The target was a thioesterase domain-containing protein from Synechococcales.

Target sequence: MQDKLTDSVTPQPWRLCKRVLPQHTDHAGVMWHGAYVAWLEEARVEALAAAGLSYSAMATMGVEMPVVAMNLEYRRSIRHGDQIVLESHCGSQSGVRWPWRSCFLLDGLVMAEARVELVILGRGRLLRQPPEAVRPALSALQGGPSNTLE

Starting minibinder: MSSGRKRYRATITVRFRSSGIELTLIINMEGEDISEEEFKRQALSALRELERTYRERERDPGEDALEVLDIKFEISQ

Predicted starting complex, target first:
């Protein structure tokens, strides 16, 4: 069977699949807002590594990508036992900011959304352009994951 | 009975110690039967996690990575 690939459609999202454990929840079994933040970071770290640039490699170069804005929109509670797919995209750079947009999905239903903005620091200074060494990875991050069909 | 649907917003402004860059964390939530106290606890857990991620990256011993400049909680219907 031949899949329909390689259109001018939106790139595939970076995906992080997680099961909600008791450690992620309050006493009522509802996921802590902090757990959302932790998963958002994990998603960025894993996507960037898959795009060819680990956070440890960035640190060796003196490069950091801190979050400078985060907007979380909670639509429906995520609870202990839920199996979540966190889908994310790295958008086009706007000024010095790099957008990272995410959806927390339970069986395709949007439970929450996040908009994150990152900047790039070189040796503690805000950079208007990323260092050349990291540009291929950032481009790959914007392009989404390589094809992995399962 | 009453409309139990409330809209909660937390706006937390912090500054990175190393760069002086300010960050705004905005959390919006809708829900029924969630108390103001519970929302505040949830929003602060997000801030704590944000602080944890930057503390682990900072090389200065014993210093917070983020300085909290302002916290505002808002609740509306």
């Amino acid at each position: 069977m031949q899949d329909k690939l390689t259109d001018s459609v939106t790139p595939q999202p970076w995906r992080l699949c997680k099961r909600v454990l008791p450690q992620h929840t309050d006493h009522a079994g509802v996921m802590w807002h902090g757990a959302y933040v932790a998963w958002l970071e994990e998603a960025r770290v894993e996507a960037l590594a898959a795009a060819g640039l680990s956070y440890s490699a960035m640190a060796t170069m003196g490069v950091e990508m801190p979050v400078v804005a985060m907007n979380l929109e909670y639509r429906r509670s995520i609870r202990h036992g839920d199996q979540i797919v966190l889908e994310s995209h790295c958008g086009s750079q706007s000024g010095v900011r790099w957008p990272w947009r995410s959806c927390f999905l339970l069986d395709g239903l949007v439970m929450a959304e996040a908009r994150v903005e990152l900047v790039i620091l070189g040796r503690g200074r805000l950079l208007r352009q990323p260092p050349e060494a990291v540009r291929p990875a950032l481009s790959a991050l914007q392009g989404g994951p390589s094809n992995t069909l399962e | 009975m009453s409309s139990g649907r409330k809209r909660y917003r937390a706006t937390i402004t912090v500054r990175f110690r190393s760069s002086g860059i300010e960050l705004t964390l905005i959390i919006n939530m809708e829900g029924e039967d969630i108390s103001e106290e519970e929302f505040k606890r949830q929003a602060l857990s997000a801030l704590r996690e944000l602080e944890r991620t930057y503390r682990e990256r900072e090389r200065d011993p014993g210093e917070d990575a983020l300085e909290v400049l302002d916290i505002k909680f808002e609740i509306s219907q």

Every structure and outcome here was computed rather than measured, with binding predicted from a model's score for the interface.

## Round 1: M29N, F39E, E49M

The substitutions M29N, F39E and E49M together were inferior to the starting design by the score. Binder Met29 had packed against target Tyr74, Phe39 against target His33, and Glu49 against target Gly34, Val37 and Ala38. The variant could not be placed reliably. Putting polar groups at two hydrophobic contacts may have hurt, but the three effects were inseparable.

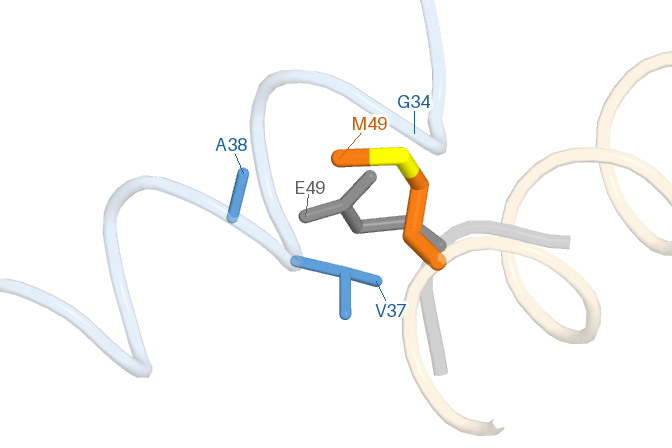
E49M is shown beside target Gly34, Val37 and Ala38, with the old side chain gray, the new one orange and target residues blue. Dashes in these pictures mark polar contacts in a single prediction; the description keeps to bonds found in a majority of the models.

## Round 2: E49F, Y54K

Combining E49F and Y54K on the binder's helix was predicted to weaken binding. Phe49 removed a negative charge near target Glu41 and reached target Trp32, but lost target Val37. Binder Tyr54 had packed on target Pro66 and hydrogen-bonded to the backbone of Val67, whereas Lys54 held no lasting contact. Either loss could have contributed.

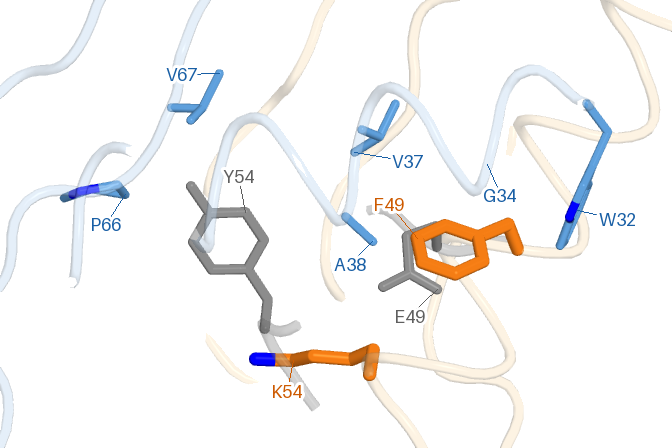
E49F and Y54K are shown with target Trp32, Gly34, Val37, Ala38, Pro66 and Val67.

## Round 3: E22I, I27E

With E22I and I27E, the design was far inferior by the score. Both lay on the binder's second strand, where Glu22 had only grazed target Val68 and Ile27 had rested against target Tyr74. No dependable binding arrangement emerged, leaving it unclear which substitution was responsible.

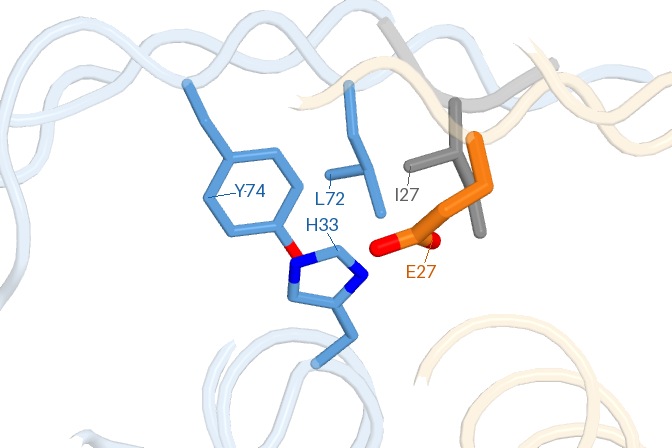
I27E is overlaid on the earlier pose, near target His33, Leu72 and Tyr74.

## Round 4: T24F, Q42M, T53N

T24F, Q42M and T53N were jointly predicted to weaken binding. Binder Thr24 had paired its backbone with target Val68 and Met70. Binder Gln42 had packed on target Trp32 and His33 and hydrogen-bonded to the latter's backbone, while binder Thr53 had touched target Glu41. Methionine cannot reproduce the amide's hydrogen bonding, a possible cost, although the variant's placement was too uncertain to tell.

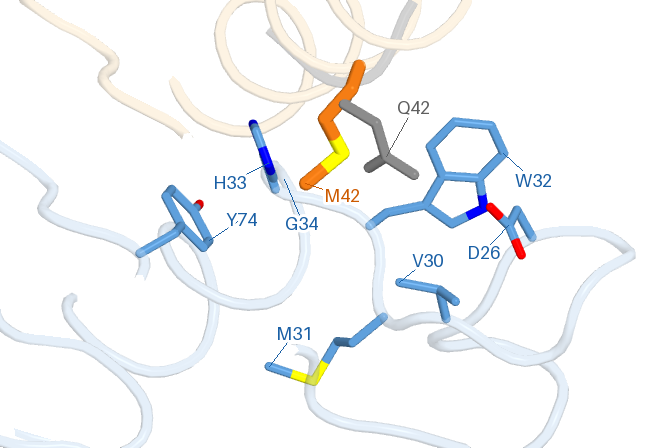
Q42M is overlaid on the earlier pose, near target Trp32, His33 and Gly34.

## Round 5: N28F, R41N, A46S

The combination of N28F, R41N and A46S proved far inferior by the score and had no well-defined position on the target. Binder Asn28 had hydrogen-bonded to target Asn71, packed on Glu73 and paired its backbone with Leu72 and Tyr74. A phenyl ring plausibly suited this polar spot poorly. However, binder Ala46 had also packed on target His33, while binder Arg41 had no persistent partner.

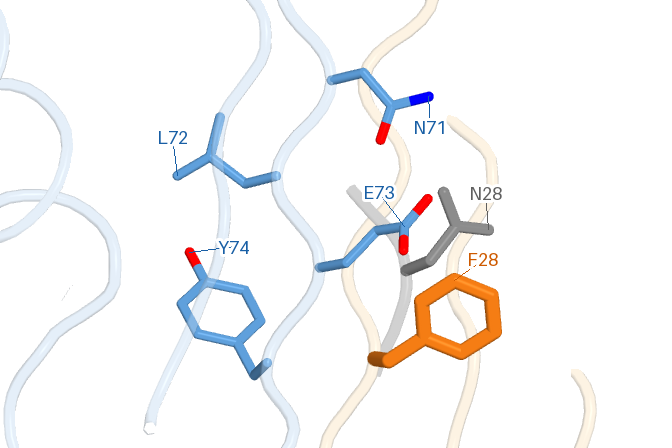
N28F is shown with target Asn71, Leu72, Glu73 and Tyr74.

## Round 6: R59I

R59I alone was predicted to strengthen binding greatly. In a binder loop, Arg59 had made no regular contact, but Ile59 packed against target Glu64 and Pro66. A compact hydrophobic side chain probably settled on the proline ring more readily than a flexible, charged one. Binder Ile27 and Leu50 also gained contacts with target Leu72 and Met70, respectively, although binder Asn28 lost its bond to target Asn71. This became the best design so far.

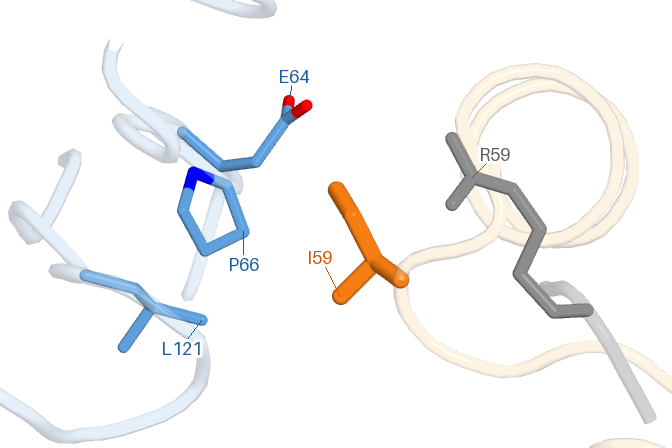
R59I is shown near target Glu64, Pro66 and Leu121, with the old binder overlaid on the new pose.

## Round 7: R57Y

R57Y left the design far inferior by the score to the best design so far. Binder Arg57 had formed a salt bridge with target Glu41 and both packed on and hydrogen-bonded to target Tyr55. Tyr57 merely brushed target Val45. The binder shifted, and its Thr24 lost backbone pairing with target Val68 and Met70, suggesting that the positive charge had helped hold it in place.

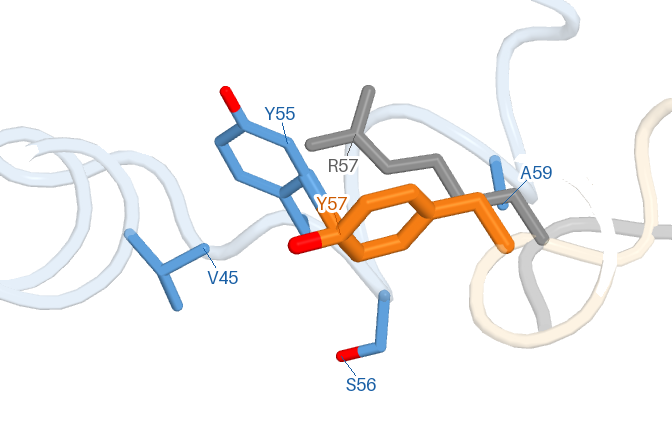
R57Y is shown near target Val45, Tyr55, Ser56 and Ala59, with the old binder overlaid on the new pose.

## Round 8: N28E, Y54Q

Together, N28E and Y54Q were predicted to weaken binding sharply. Binder Glu28 bonded to target Asn71 and stayed paired with Leu72, but lost Asn28's links to Glu73 and Tyr74. Binder Gln54 gave up the tyrosine's contacts with target Pro66 and Val67. The binder moved, again breaking the pairing at its Thr24. Repulsion from target Glu73 was one possible cause.

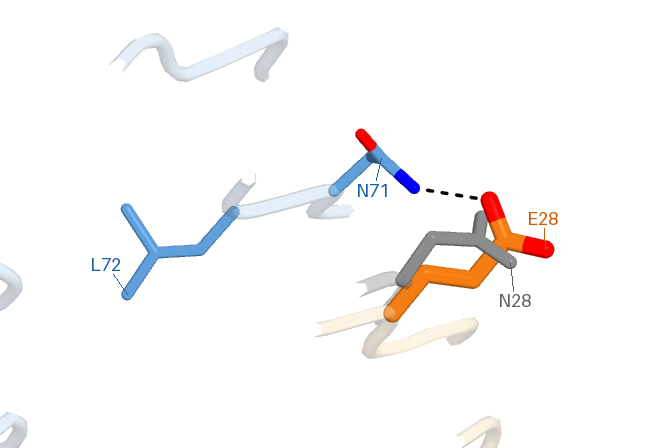
N28E is shown near target Asn71 and Leu72, with the old binder overlaid on the new pose.

## Round 9: N28Y, E32D, L50Y

A variant carrying N28Y, E32D and L50Y was far inferior by the score. Besides replacing binder Asn28, it shortened Glu32, which had hydrogen-bonded to target Ser77, and enlarged Leu50, which had nestled against target Val37, Val67 and Met70. The model found no convincing fit. Either new ring might have crowded the interface.

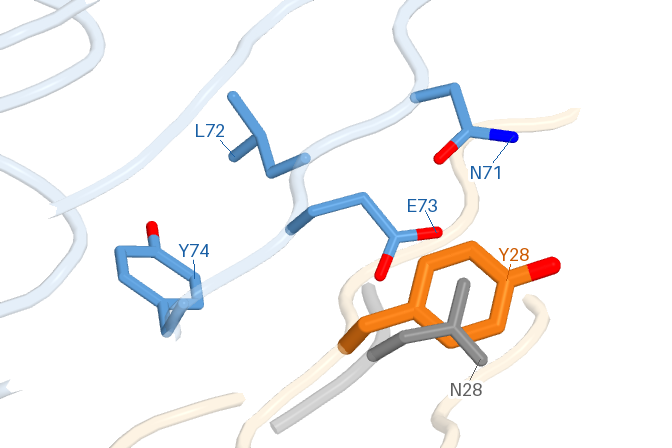
N28Y is overlaid on the earlier pose, near target Asn71, Leu72, Glu73 and Tyr74.

## Round 10: L50W

On its own, L50W was predicted to weaken binding substantially, and the binder's placement became uncertain. The hydrophobic space among target Val37, Val67 and Met70 apparently had room for leucine but not for an indole ring. The same size limit could have affected Tyr50 in round 9.

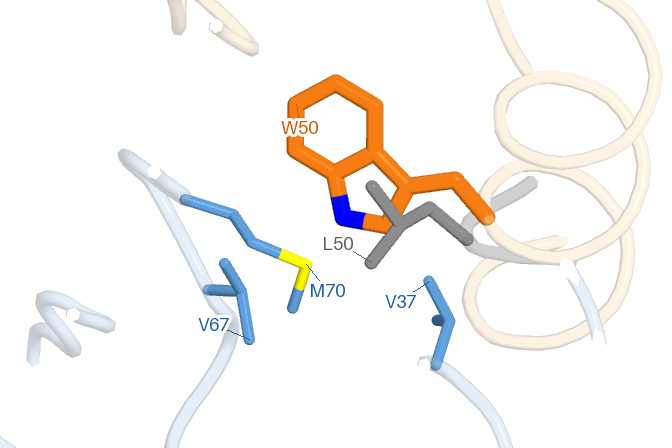
L50W is overlaid on the earlier pose, near target Val37, Val67 and Met70.

## Round 11: S45A

The single substitution S45A was far inferior by the score. Serine on the binder's helix had hydrogen-bonded to the backbone of target Gly34, which alanine scarcely reached. Binder Asn28 regained its bond to target Asn71, but that did not compensate. The small hydroxyl seemed to be an important anchor.

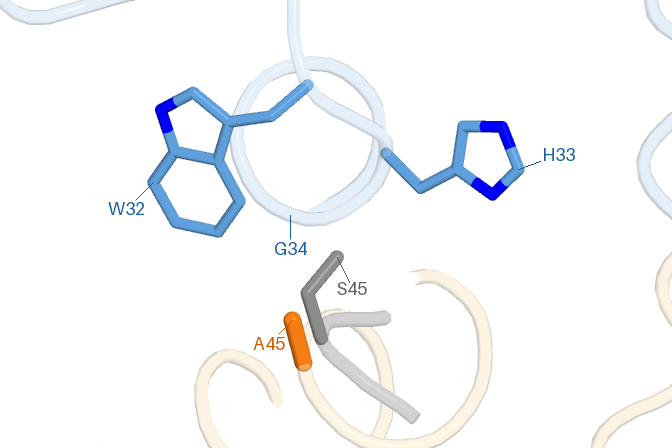
S45A is shown with target Trp32, His33 and Gly34.

## Round 12: I27E, M29Q, T53L

I27E, M29Q and T53L were together predicted to strengthen binding. Binder Glu27 gave up packing on target Leu72 but stayed against Tyr74 and hydrogen-bonded to both it and His33. Binder Gln29 preserved the contact with target Tyr74, and binder Leu53 added target Val37 to its contact with Glu41. Elsewhere, binder Arg7 gained a salt bridge to target Glu73, while binder Glu30 and Glu32 lost hydrogen bonds.

All three were carried forward in the new best design so far, though none could be credited individually. I27E had also appeared in round 3, so its effect there may have depended on its partner or the surrounding sequence.

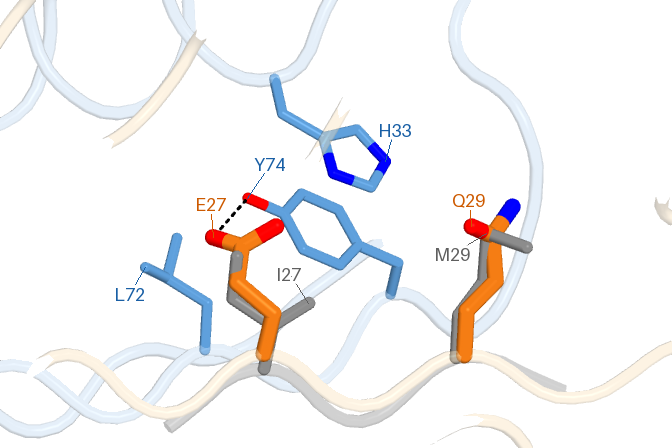
I27E and M29Q are shown with target His33, Leu72 and Tyr74.

## Round 13: I21L, E27N

Adding I21L and E27N left the design essentially level by the score, and neither was kept. Binder Leu21 packed on target Pro66 and Leu121 just as isoleucine had. Binder Asn27 retained the bond to target Tyr74 but lost the one to His33, which binder Gln29 picked up. Position 27 therefore appeared not to require a charge.

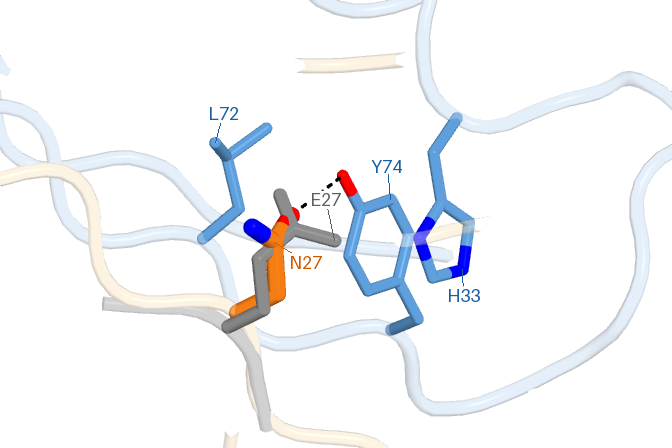
E27N is shown with target His33, Leu72 and Tyr74.

## Round 14: N28E

N28E by itself was predicted to weaken binding markedly. Backbone pairing and the bond to target Asn71 survived, but the binder's side chain no longer bonded to the backbone of target Leu72, and it placed a negative charge beside target Glu73. Unlike an amide, a carboxylate cannot donate a hydrogen bond. Lost donation and repulsion were likely causes, and may also have acted in round 8.

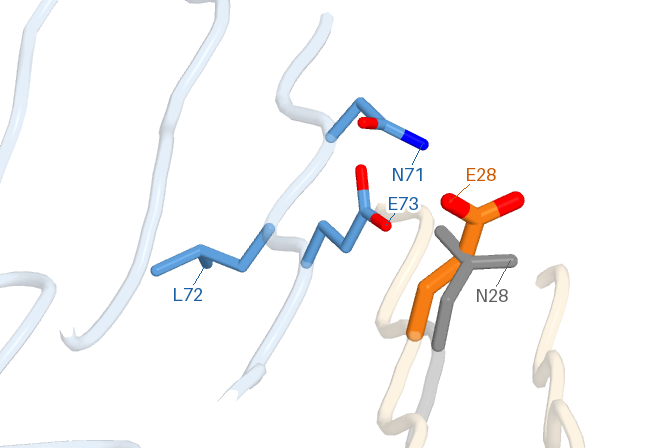
N28E is shown with target Asn71, Leu72 and Glu73.

## Round 15: F16Y, Y54Q

The pair F16Y and Y54Q was superior by the score and became the best design so far. On the binder's first strand, Phe16 had by then no consistent contact, whereas Tyr16 packed on target Pro66 and hydrogen-bonded to the backbone of Val67. Binder Tyr54 had been only skimming target Pro66, and Gln54 had no stable partner. Tyr16 seemed to assume Tyr54's original role, perhaps explaining why losing that ring was tolerated here, although neither substitution was tested alone.

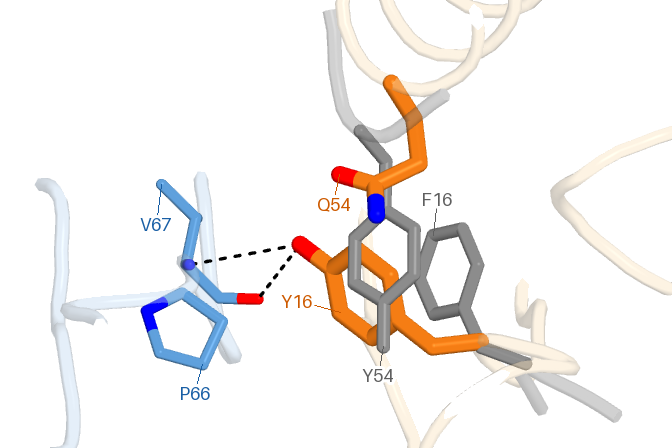
F16Y and Y54Q are shown with target Pro66 and Val67.

## Round 16: L23P, E49R

With L23P and E49R, binding was predicted to weaken severely, and no trustworthy arrangement was found. Binder Leu23 had packed on target Val67, Val68 and Ala69, and proline probably distorted the pairing strand. Arginine may also have fitted poorly where binder Glu49 had lain against target Gly34, Val37 and Ala38.

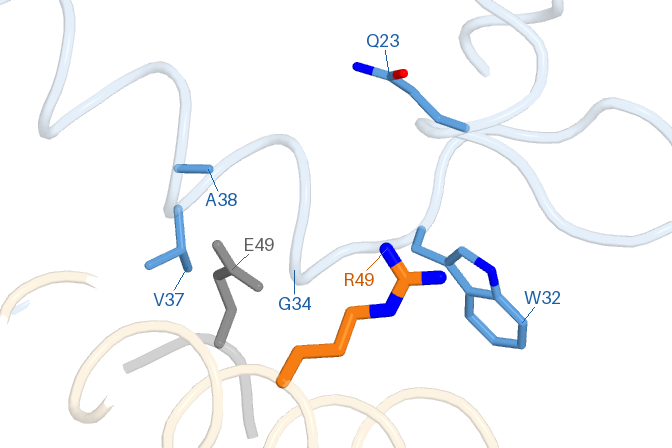
E49R is overlaid on the earlier pose, near target Gln23, Trp32, Gly34, Val37 and Ala38.

## What the predictions favored

The best design overall came from round 15 and carried F16Y, I27E, M29Q, T53L, Y54Q and R59I. It was far superior to the start by the score, with a confidently predicted interface.

Final sequence: MSSGRKRYRATITVRYRSSGIELTLIENQEGEDISEEEFKRQALSALRELERLQREREIDPGEDALEVLDIKFEISQ

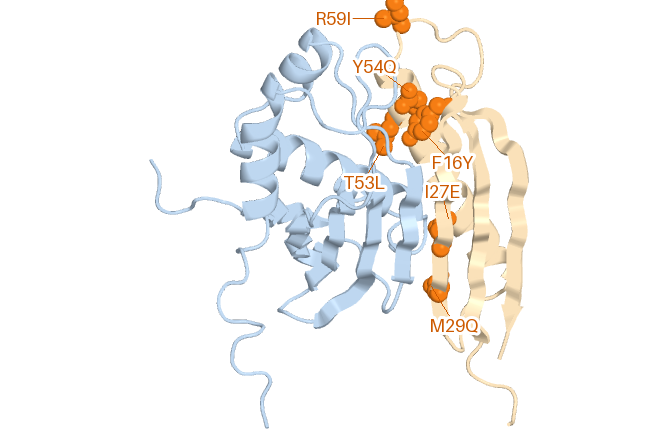
The whole final complex is shown with the target pale blue, the binder pale orange and changed side chains as orange spheres.

The predictions favored an intact binder strand whose positions 24, 26 and 28 paired with the target backbone from Val68 to Tyr74. Along it, the preferred designs had leucine at 23, asparagine at 28, and polar side chains at 27 and 29 facing target His33 and Tyr74.

On the binder's helix, the favored pattern was Gln42 and Ser45 bonding to the target backbone at His33 and Gly34, leucines at 50 and 53, and Arg57 opposite target Glu41. Binder Tyr16 covered target Pro66. Isoleucine was favored over arginine at binder position 59, although its direct contacts were not evident in the final complex.

The clearest things to avoid in the binder were an acid at 28, a bulky ring at 50, and loss of the hydroxyl at 45 or the positive charge at 57. Aromatics at 28 and proline at 23 also looked unfavorable, but were tried only alongside other substitutions.